Reading the interface of a minibinder against a CENP-V/GFA protein

The target is a bacterial CENP-V/GFA domain-containing protein: MIKGSCCCKAVQFELANKPSFVGTCHCSRCRKVGARTIAFINKEDLGWIAGKDCVQVFEPIAPYIYARCFCKICGTSLGEILSTEDSFPIAANALDGDFGLTNQSHEFVGEKPSWYNICDDAPQNDGHPEKV

The starting design is a minibinder of 93 residues: GIITQDFQLWIMYRSKSPDGGEERIILKIRVTFDEDKKEAEVEILSVKVSDPEVKLTIEVEVIFKNGKFYAVVTITDEDGDVMKFMILLQIDR

Computed backbone of the complex, before any changes:
């Protein structure tokens, strides 16, 4: 079991299995949320321990689809933890332990601010189509 | 040795559709690694795109580089525009 929580500990959850994917998004929306690294999980692995009713969703404004969640008490980003899909991204920083994966990719690196340096060697992707 | 492992990869890209923003692709693959030969074979098990009306051609190759295996995912949209994503694959031991 991998434990997860918010800063104030009102929200507590666990994962039965490690995330299937860990990636980092550098787009401006992920930067403003402050939780750029996601852990992609299967819904069946998520178990609530406490404080699910403290999780608030920011409903996306079209054309965006990211329904980010956060603890309404302390503001800790939780990603799409209330998703009804079979699998979805949560904020990796809400996980309270190592789970045997490192960051596997960087997305939208062209939007990375100049004051931030990527220090791992994971692949860096643009995320935009280019004409062949 | 030979190791077979399934992976679930999550890819985001910016749609060119007039109504589009960001799109999401959930890609499930099966990779058979030959660690001695530093080679791998890959099978696409499923593709899920966040907008089901978006049509994409998806190709996956697995390469070995600097001691690590990577998935190279090539996505071609209906207009023929191409994106490539490179994703680290981590073998469970």

The binder's first two strands cover a hydrophobic patch formed by the target's Phe21, Ile38, Phe40 and Pro89, and make salt bridges to its Arg29, Glu80 and Glu111. The binder's sixth strand makes backbone hydrogen bonds with the target's Gln104, Asn125 and Glu130.

Every structure and binding outcome here is computed, and none has been checked by experiment. Each step makes one replacement in the best binder so far, called the parent, which changes only when a variant ranks above it.

1. Binder Ile26 rests against the target's Phe40. Does changing isoleucine 26 to tryptophan make a stronger or weaker binder? Neither: it is predicted to be about on par with the parent. The tryptophan touches target Glu85 and hydrogen-bonds to Ser87 but leaves Phe40, so gain and loss may cancel.

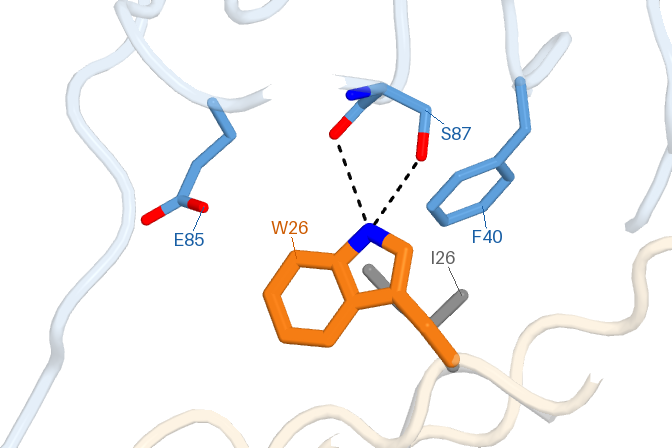
Isoleucine 26 to tryptophan, with the old side chain gray, the new one orange, and target Phe40, Glu85 and Ser87 blue. Dashes in these pictures mark polar contacts in a single prediction; the text counts only contacts that most of the models share.

2. Asp92, in a binder loop, forms a salt bridge with target Lys18. After changing aspartate 92 to tyrosine, is binding more or less avid? Apparently neither; modelled binding looks unchanged. Tyrosine lies against the same lysine, which suggests that packing can stand in for this charge pair.

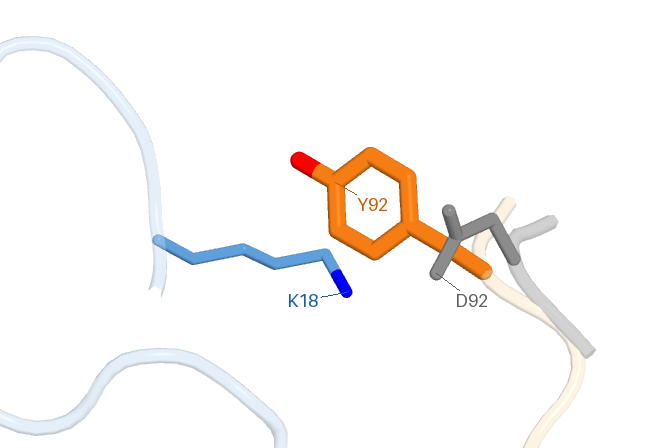
Aspartate 92 to tyrosine, beside target Lys18.

3. Leu9, on the binder's first strand, only grazes target Phe21. Would changing leucine 9 to isoleucine let the variant outcompete the parent? Plausibly not; they are predicted to be evenly matched. Isoleucine makes the same glancing contact, so the target probably meets much the same surface.

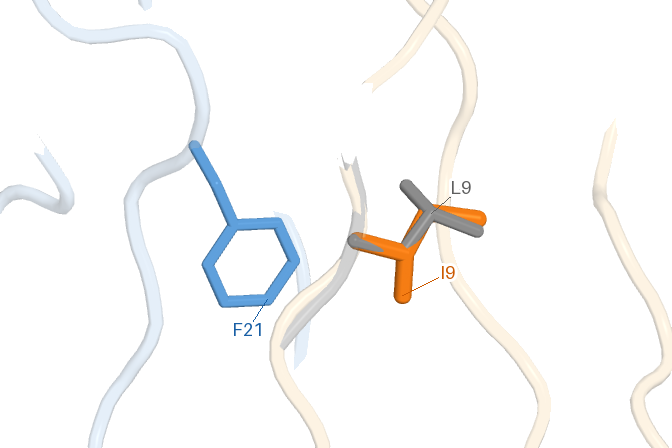
Leucine 9 to isoleucine, near target Phe21.

4. On the sixth strand, binder Asp81 touches target Pro129. Does changing aspartate 81 to glutamate strengthen or weaken binding? Neither, by the prediction. Glutamate keeps both the charge and the proline contact, and its extra length seems to add nothing.

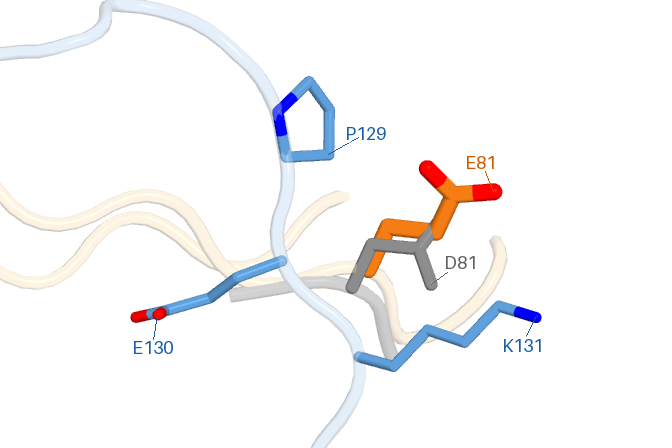
Aspartate 81 to glutamate, with target Pro129, Glu130 and Lys131.

5. Lys48, on the binder's third strand, pairs with target Glu85. After changing lysine 48 to leucine, does the binder hold on more or less avidly? Computed binding stays about the same. Leucine finds no lasting partner on the target, so the salt bridge appears dispensable, as charge pairs exposed to water often are.

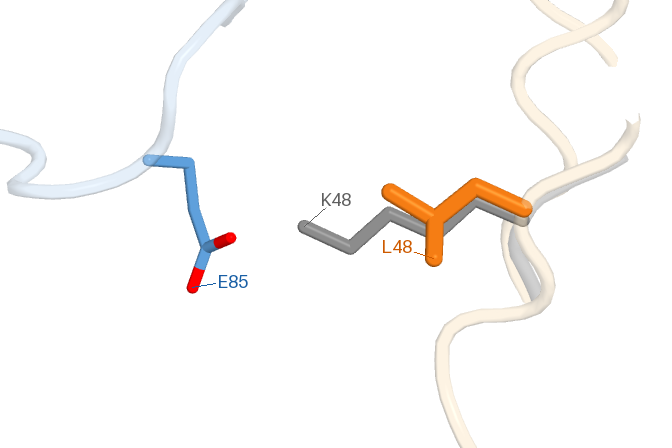
Lysine 48 to leucine, with target Glu85.

6. Binder Met83 lies against target His128 and Pro129. Would changing methionine 83 to lysine give the variant an edge over the parent? Plausibly not; the models look evenly matched. Lysine touches target Gly127 instead, while binder Arg14 and Phe85 lose their contacts with that glycine. This stretch seems to tolerate rearrangement.

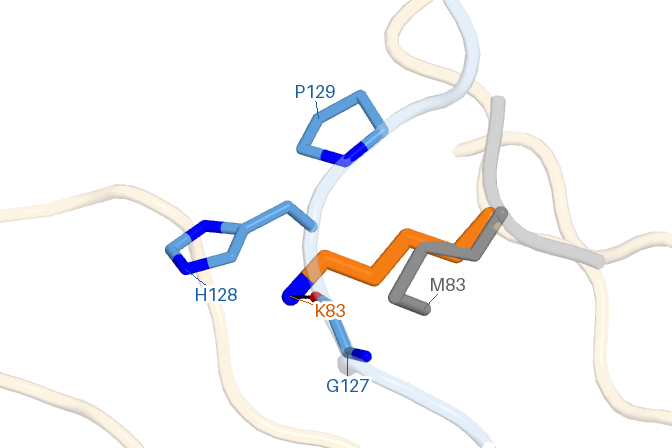
Methionine 83 to lysine, alongside target Gly127, His128 and Pro129.

7. Binder Val82 shares a backbone hydrogen bond with target Glu130 and touches Val132. Is the valine 82 to leucine variant stronger or weaker? It is predicted to be level with the parent. The Val132 contact goes, but the backbone bond survives and may be the more important interaction.

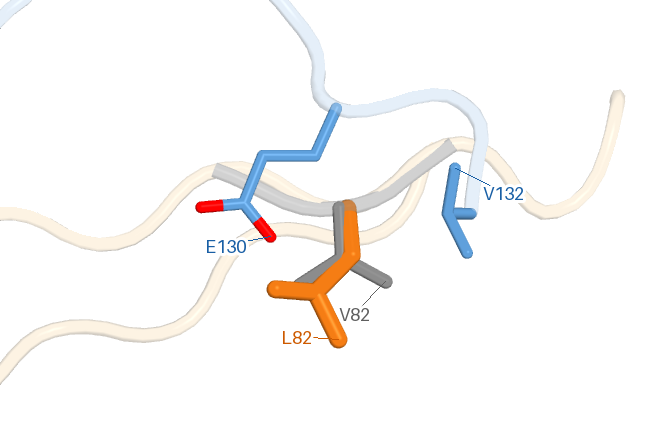
Valine 82 to leucine, with target Glu130 and Val132.

8. Further along the sixth strand, binder Ile87 meets target Phe21. After changing isoleucine 87 to leucine, is binding more or less avid? Apparently neither, in the model. Leucine keeps Phe21 and also reaches target Ser105; either hydrophobic side chain seems to suit the aromatic ring.

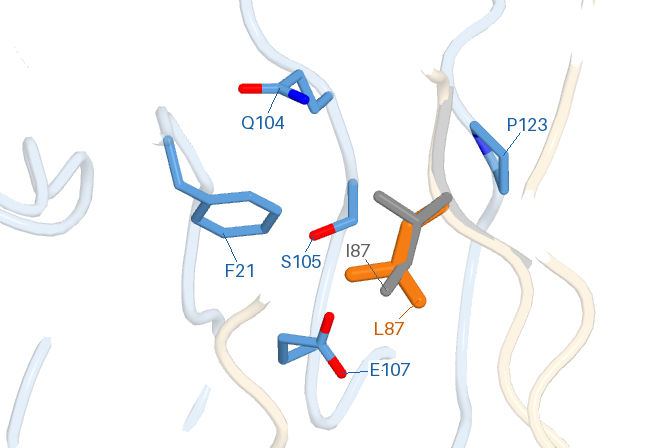
Isoleucine 87 to leucine, with target residues including Phe21 and Ser105.

9. Binder Phe85 sits against target Asn125 and Gly127. Would the phenylalanine 85 to isoleucine variant outcompete the parent? Yes, it is predicted to, and it becomes the new parent. Isoleucine keeps Asn125 and exchanges Gly127 for target Glu107, while binder Leu9 and Tyr13 settle against target Phe21 and Pro129, respectively. Reaching Glu107 may help seat the strand, though other contacts shift too.

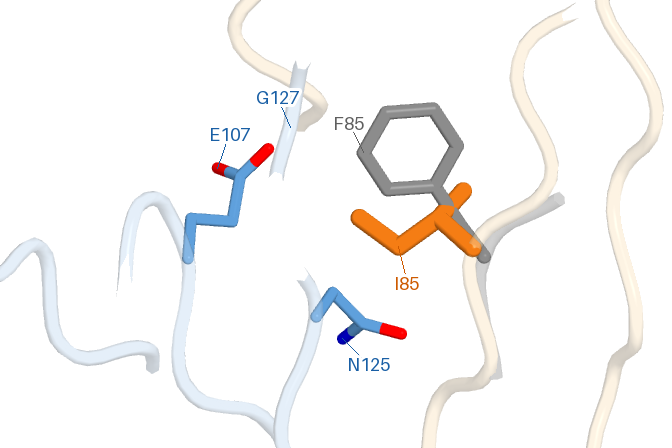
Phenylalanine 85 to isoleucine, among target Glu107, Asn125 and Gly127.

10. Binder Ile85 now touches target Glu107 and Asn125. Does changing isoleucine 85 to tryptophan make a stronger or weaker binder? Neither, in the prediction, so isoleucine stays. Tryptophan keeps those partners and adds a hydrogen bond to Glu107. Both residues reach this glutamate where phenylalanine does not, suggesting that the contact matters more than small size.

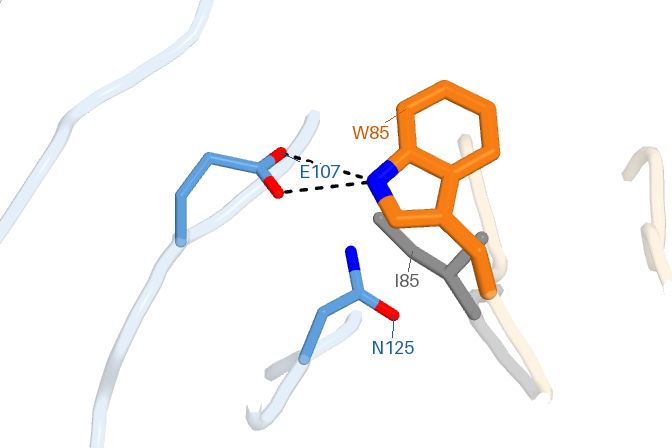
Isoleucine 85 to tryptophan, with target Glu107 and Asn125.

11. Binder Met86 leans on target Pro123, and its backbone hydrogen-bonds to Asn125. After changing methionine 86 to glutamine, is the target held more or less avidly? Predicted binding looks unchanged. Glutamine preserves these interactions, probably because it has a similar reach and the bond needs only the backbone.

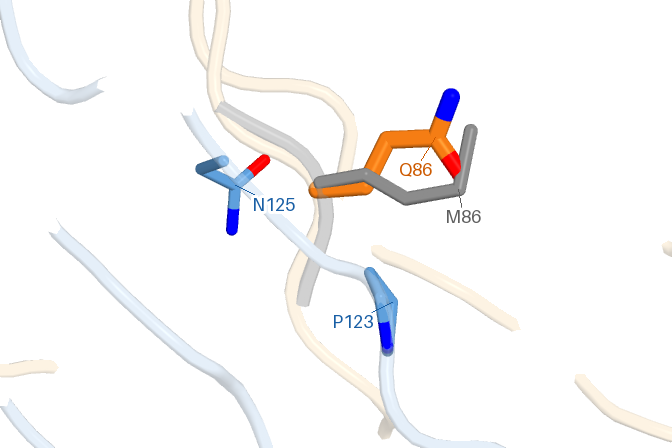
Methionine 86 to glutamine, beside target Pro123 and Asn125.

12. Ile11, on the binder's first strand, just brushes target Glu107. Would the isoleucine 11 to tyrosine variant displace the parent? Plausibly not; computed binding is about equal. Tyrosine makes no persistent target contact, so its ring probably has little to offer. Binder Met12 loses its backbone hydrogen bond to Glu107 without evident cost.

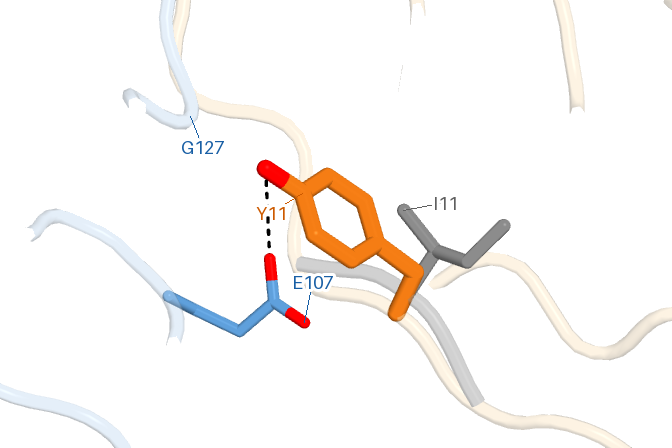
Isoleucine 11 to tyrosine, with target Glu107 and Gly127.

13. Binder Leu88 holds target Gln104 through packing and backbone hydrogen bonds. Is the leucine 88 to phenylalanine variant stronger or weaker? Neither; it is expected to match the parent. Phenylalanine retains these interactions, as we might expect where strand pairing does most of the work.

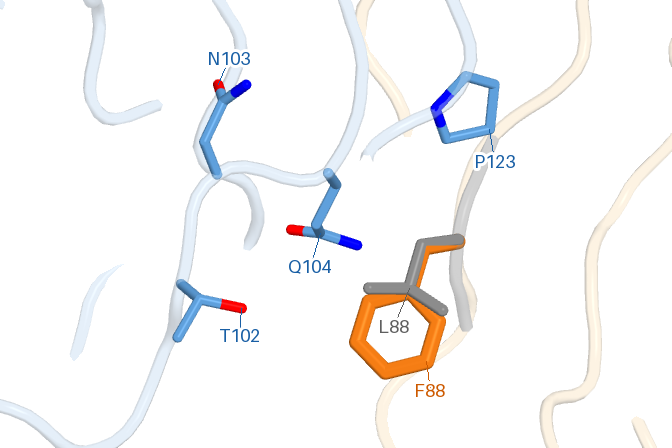
Leucine 88 to phenylalanine, with target Thr102, Asn103, Gln104 and Pro123.

14. We return to binder Ile87, against target Phe21. After changing isoleucine 87 to arginine, does the binder bind more or less avidly? Less avidly, the prediction suggests. Arginine still touches Phe21, and adds a hydrogen bond to target Ser105 and a salt bridge to Glu107. However, binder Leu9 and Trp10 lose Phe21, and Met12 loses its backbone bond to Glu107. A long, charged side chain probably disturbs the hydrophobic cluster more than its new bonds repay.

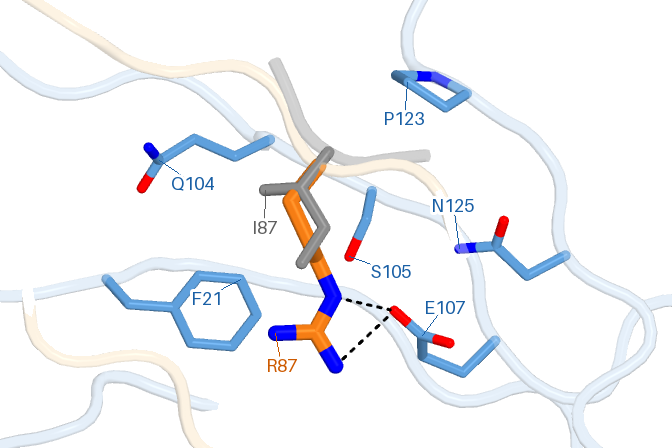
Isoleucine 87 to arginine, with target residues including Phe21, Ser105 and Glu107.

15. Arg24, on the binder's second strand, touches target Tyr66 and forms a salt bridge with Glu80. Would the arginine 24 to lysine variant outcompete the parent? Yes, by the model it plausibly would, and lysine is carried forward. It keeps those partners and adds target Ile65, while binder Gln8 engages target Ser20 more fully. The slimmer cation may fit better; Ile65 alone is an unlikely explanation, since arginine gains and loses that contact in other variants without effect.

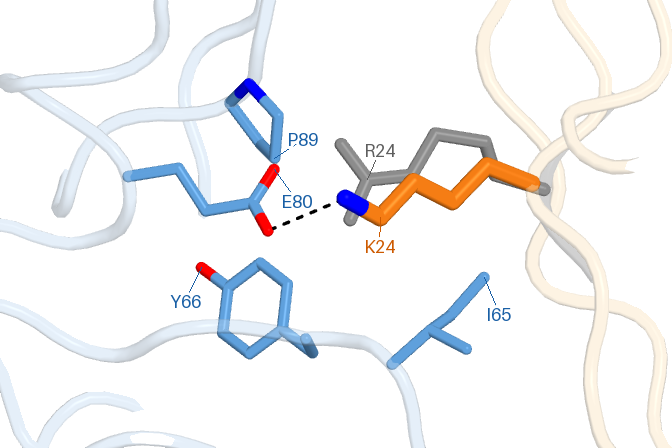
Arginine 24 to lysine, among target Ile65, Tyr66, Glu80 and Pro89.

16. Ser50, in a binder loop, scarcely reaches target Ile65. Does changing serine 50 to tyrosine strengthen or weaken binding? Neither; the variant is predicted to be on par with the parent. The ring does settle against Ile65, but packing from this loop apparently adds little.

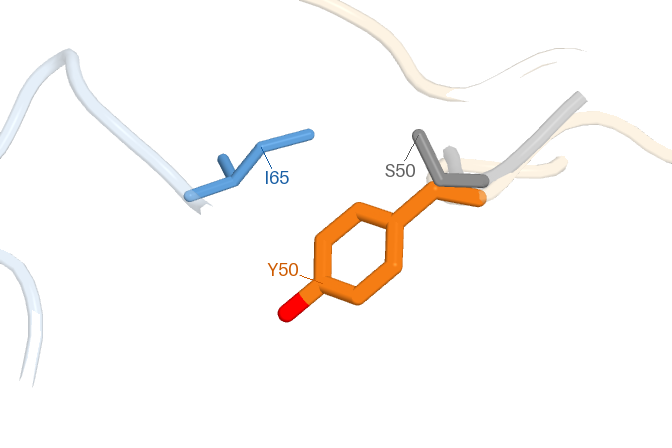
Serine 50 to tyrosine, near target Ile65.

17. Binder Trp10, on the first strand, nestles among target Phe21, Ile38, Phe40, Tyr66 and Pro89. After changing tryptophan 10 to phenylalanine, is binding more or less avid? More avid, it seems from the model, and this variant becomes the parent. Phenylalanine touches the same residues, and binder Met12 gains target Cys25. The contacts do not clearly explain the gain, though a smaller, wholly nonpolar ring may fit the patch more comfortably.

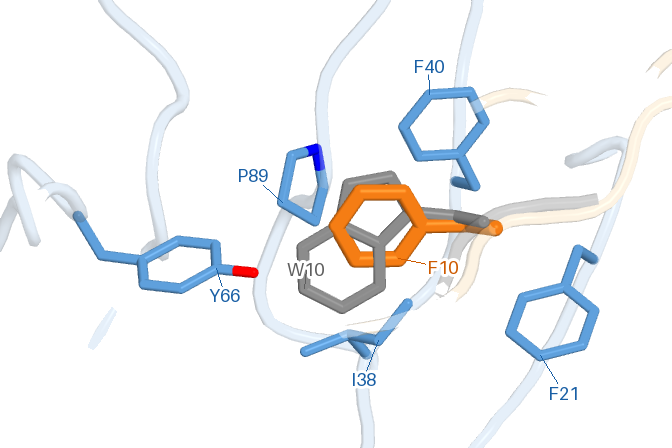
Tryptophan 10 to phenylalanine, among target Phe21, Ile38, Phe40, Tyr66 and Pro89.

18. Binder Leu9 lightly skims target Phe21 and Gln104. Would the leucine 9 to tryptophan variant outcompete the parent? No, it is predicted to lose, so leucine stays. Tryptophan presses against Phe21, but binder Phe10 loses target Ile38, and binder Met12 loses its backbone bond to target Glu107. Since isoleucine is tolerated here, the extra bulk may be nudging the first strand out of place.

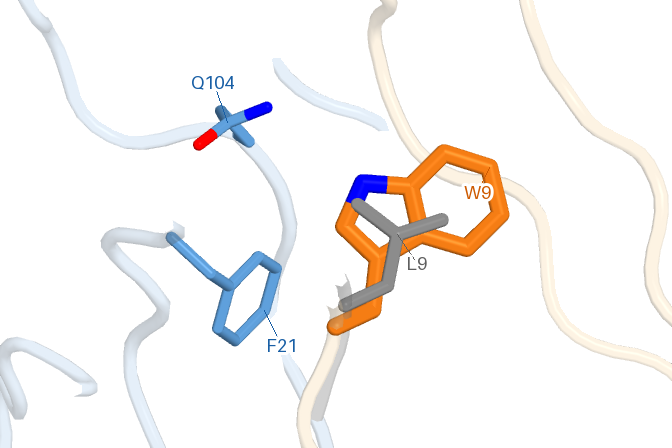
Leucine 9 to tryptophan, with target Phe21 and Gln104.

The best design overall combines phenylalanine 85 to isoleucine, arginine 24 to lysine and tryptophan 10 to phenylalanine. Its predicted binding is far better than that of the starting design, and its interface is modelled with confidence.

Its sequence is: GIITQDFQLFIMYRSKSPDGGEEKIILKIRVTFDEDKKEAEVEILSVKVSDPEVKLTIEVEVIFKNGKFYAVVTITDEDGDVMKIMILLQIDR

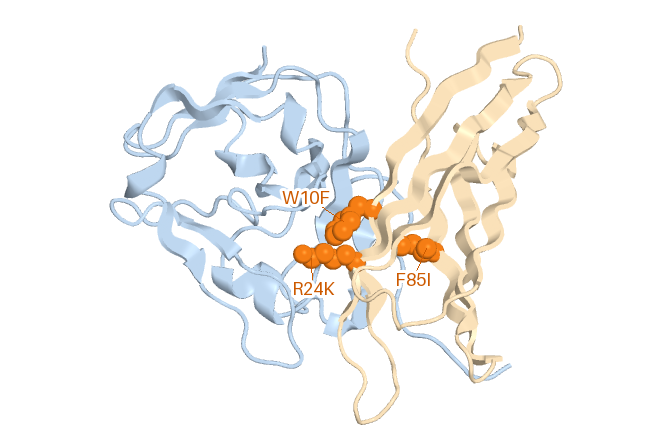
The final complex, with the target pale blue, the binder pale orange and the side chains that differ from the start shown as orange spheres.

So what does this target want from a binder? At the hydrophobic patch around target Phe21 and Phe40, the predictions favor phenylalanine over tryptophan at binder position 10, supported by isoleucine or leucine at 87. At binder position 24 they favor lysine over arginine as the partner for target Glu80. At 85 they favor a side chain that reaches target Glu107 as well as Asn125, which isoleucine and tryptophan both do.

Binder positions 82, 86 and 88 hold the target through backbone hydrogen bonds, and each accepts the replacement tried with those bonds intact. The salt bridges from binder positions 48 and 92 each appear optional, and larger rings at 11, 26 and 50 bring no predicted benefit.

The predictions disfavor arginine at binder position 87 and tryptophan at 9. Both gain contacts of their own while their neighbours lose theirs, so the favored designs keep added charge and excess bulk away from the cluster around target Phe21.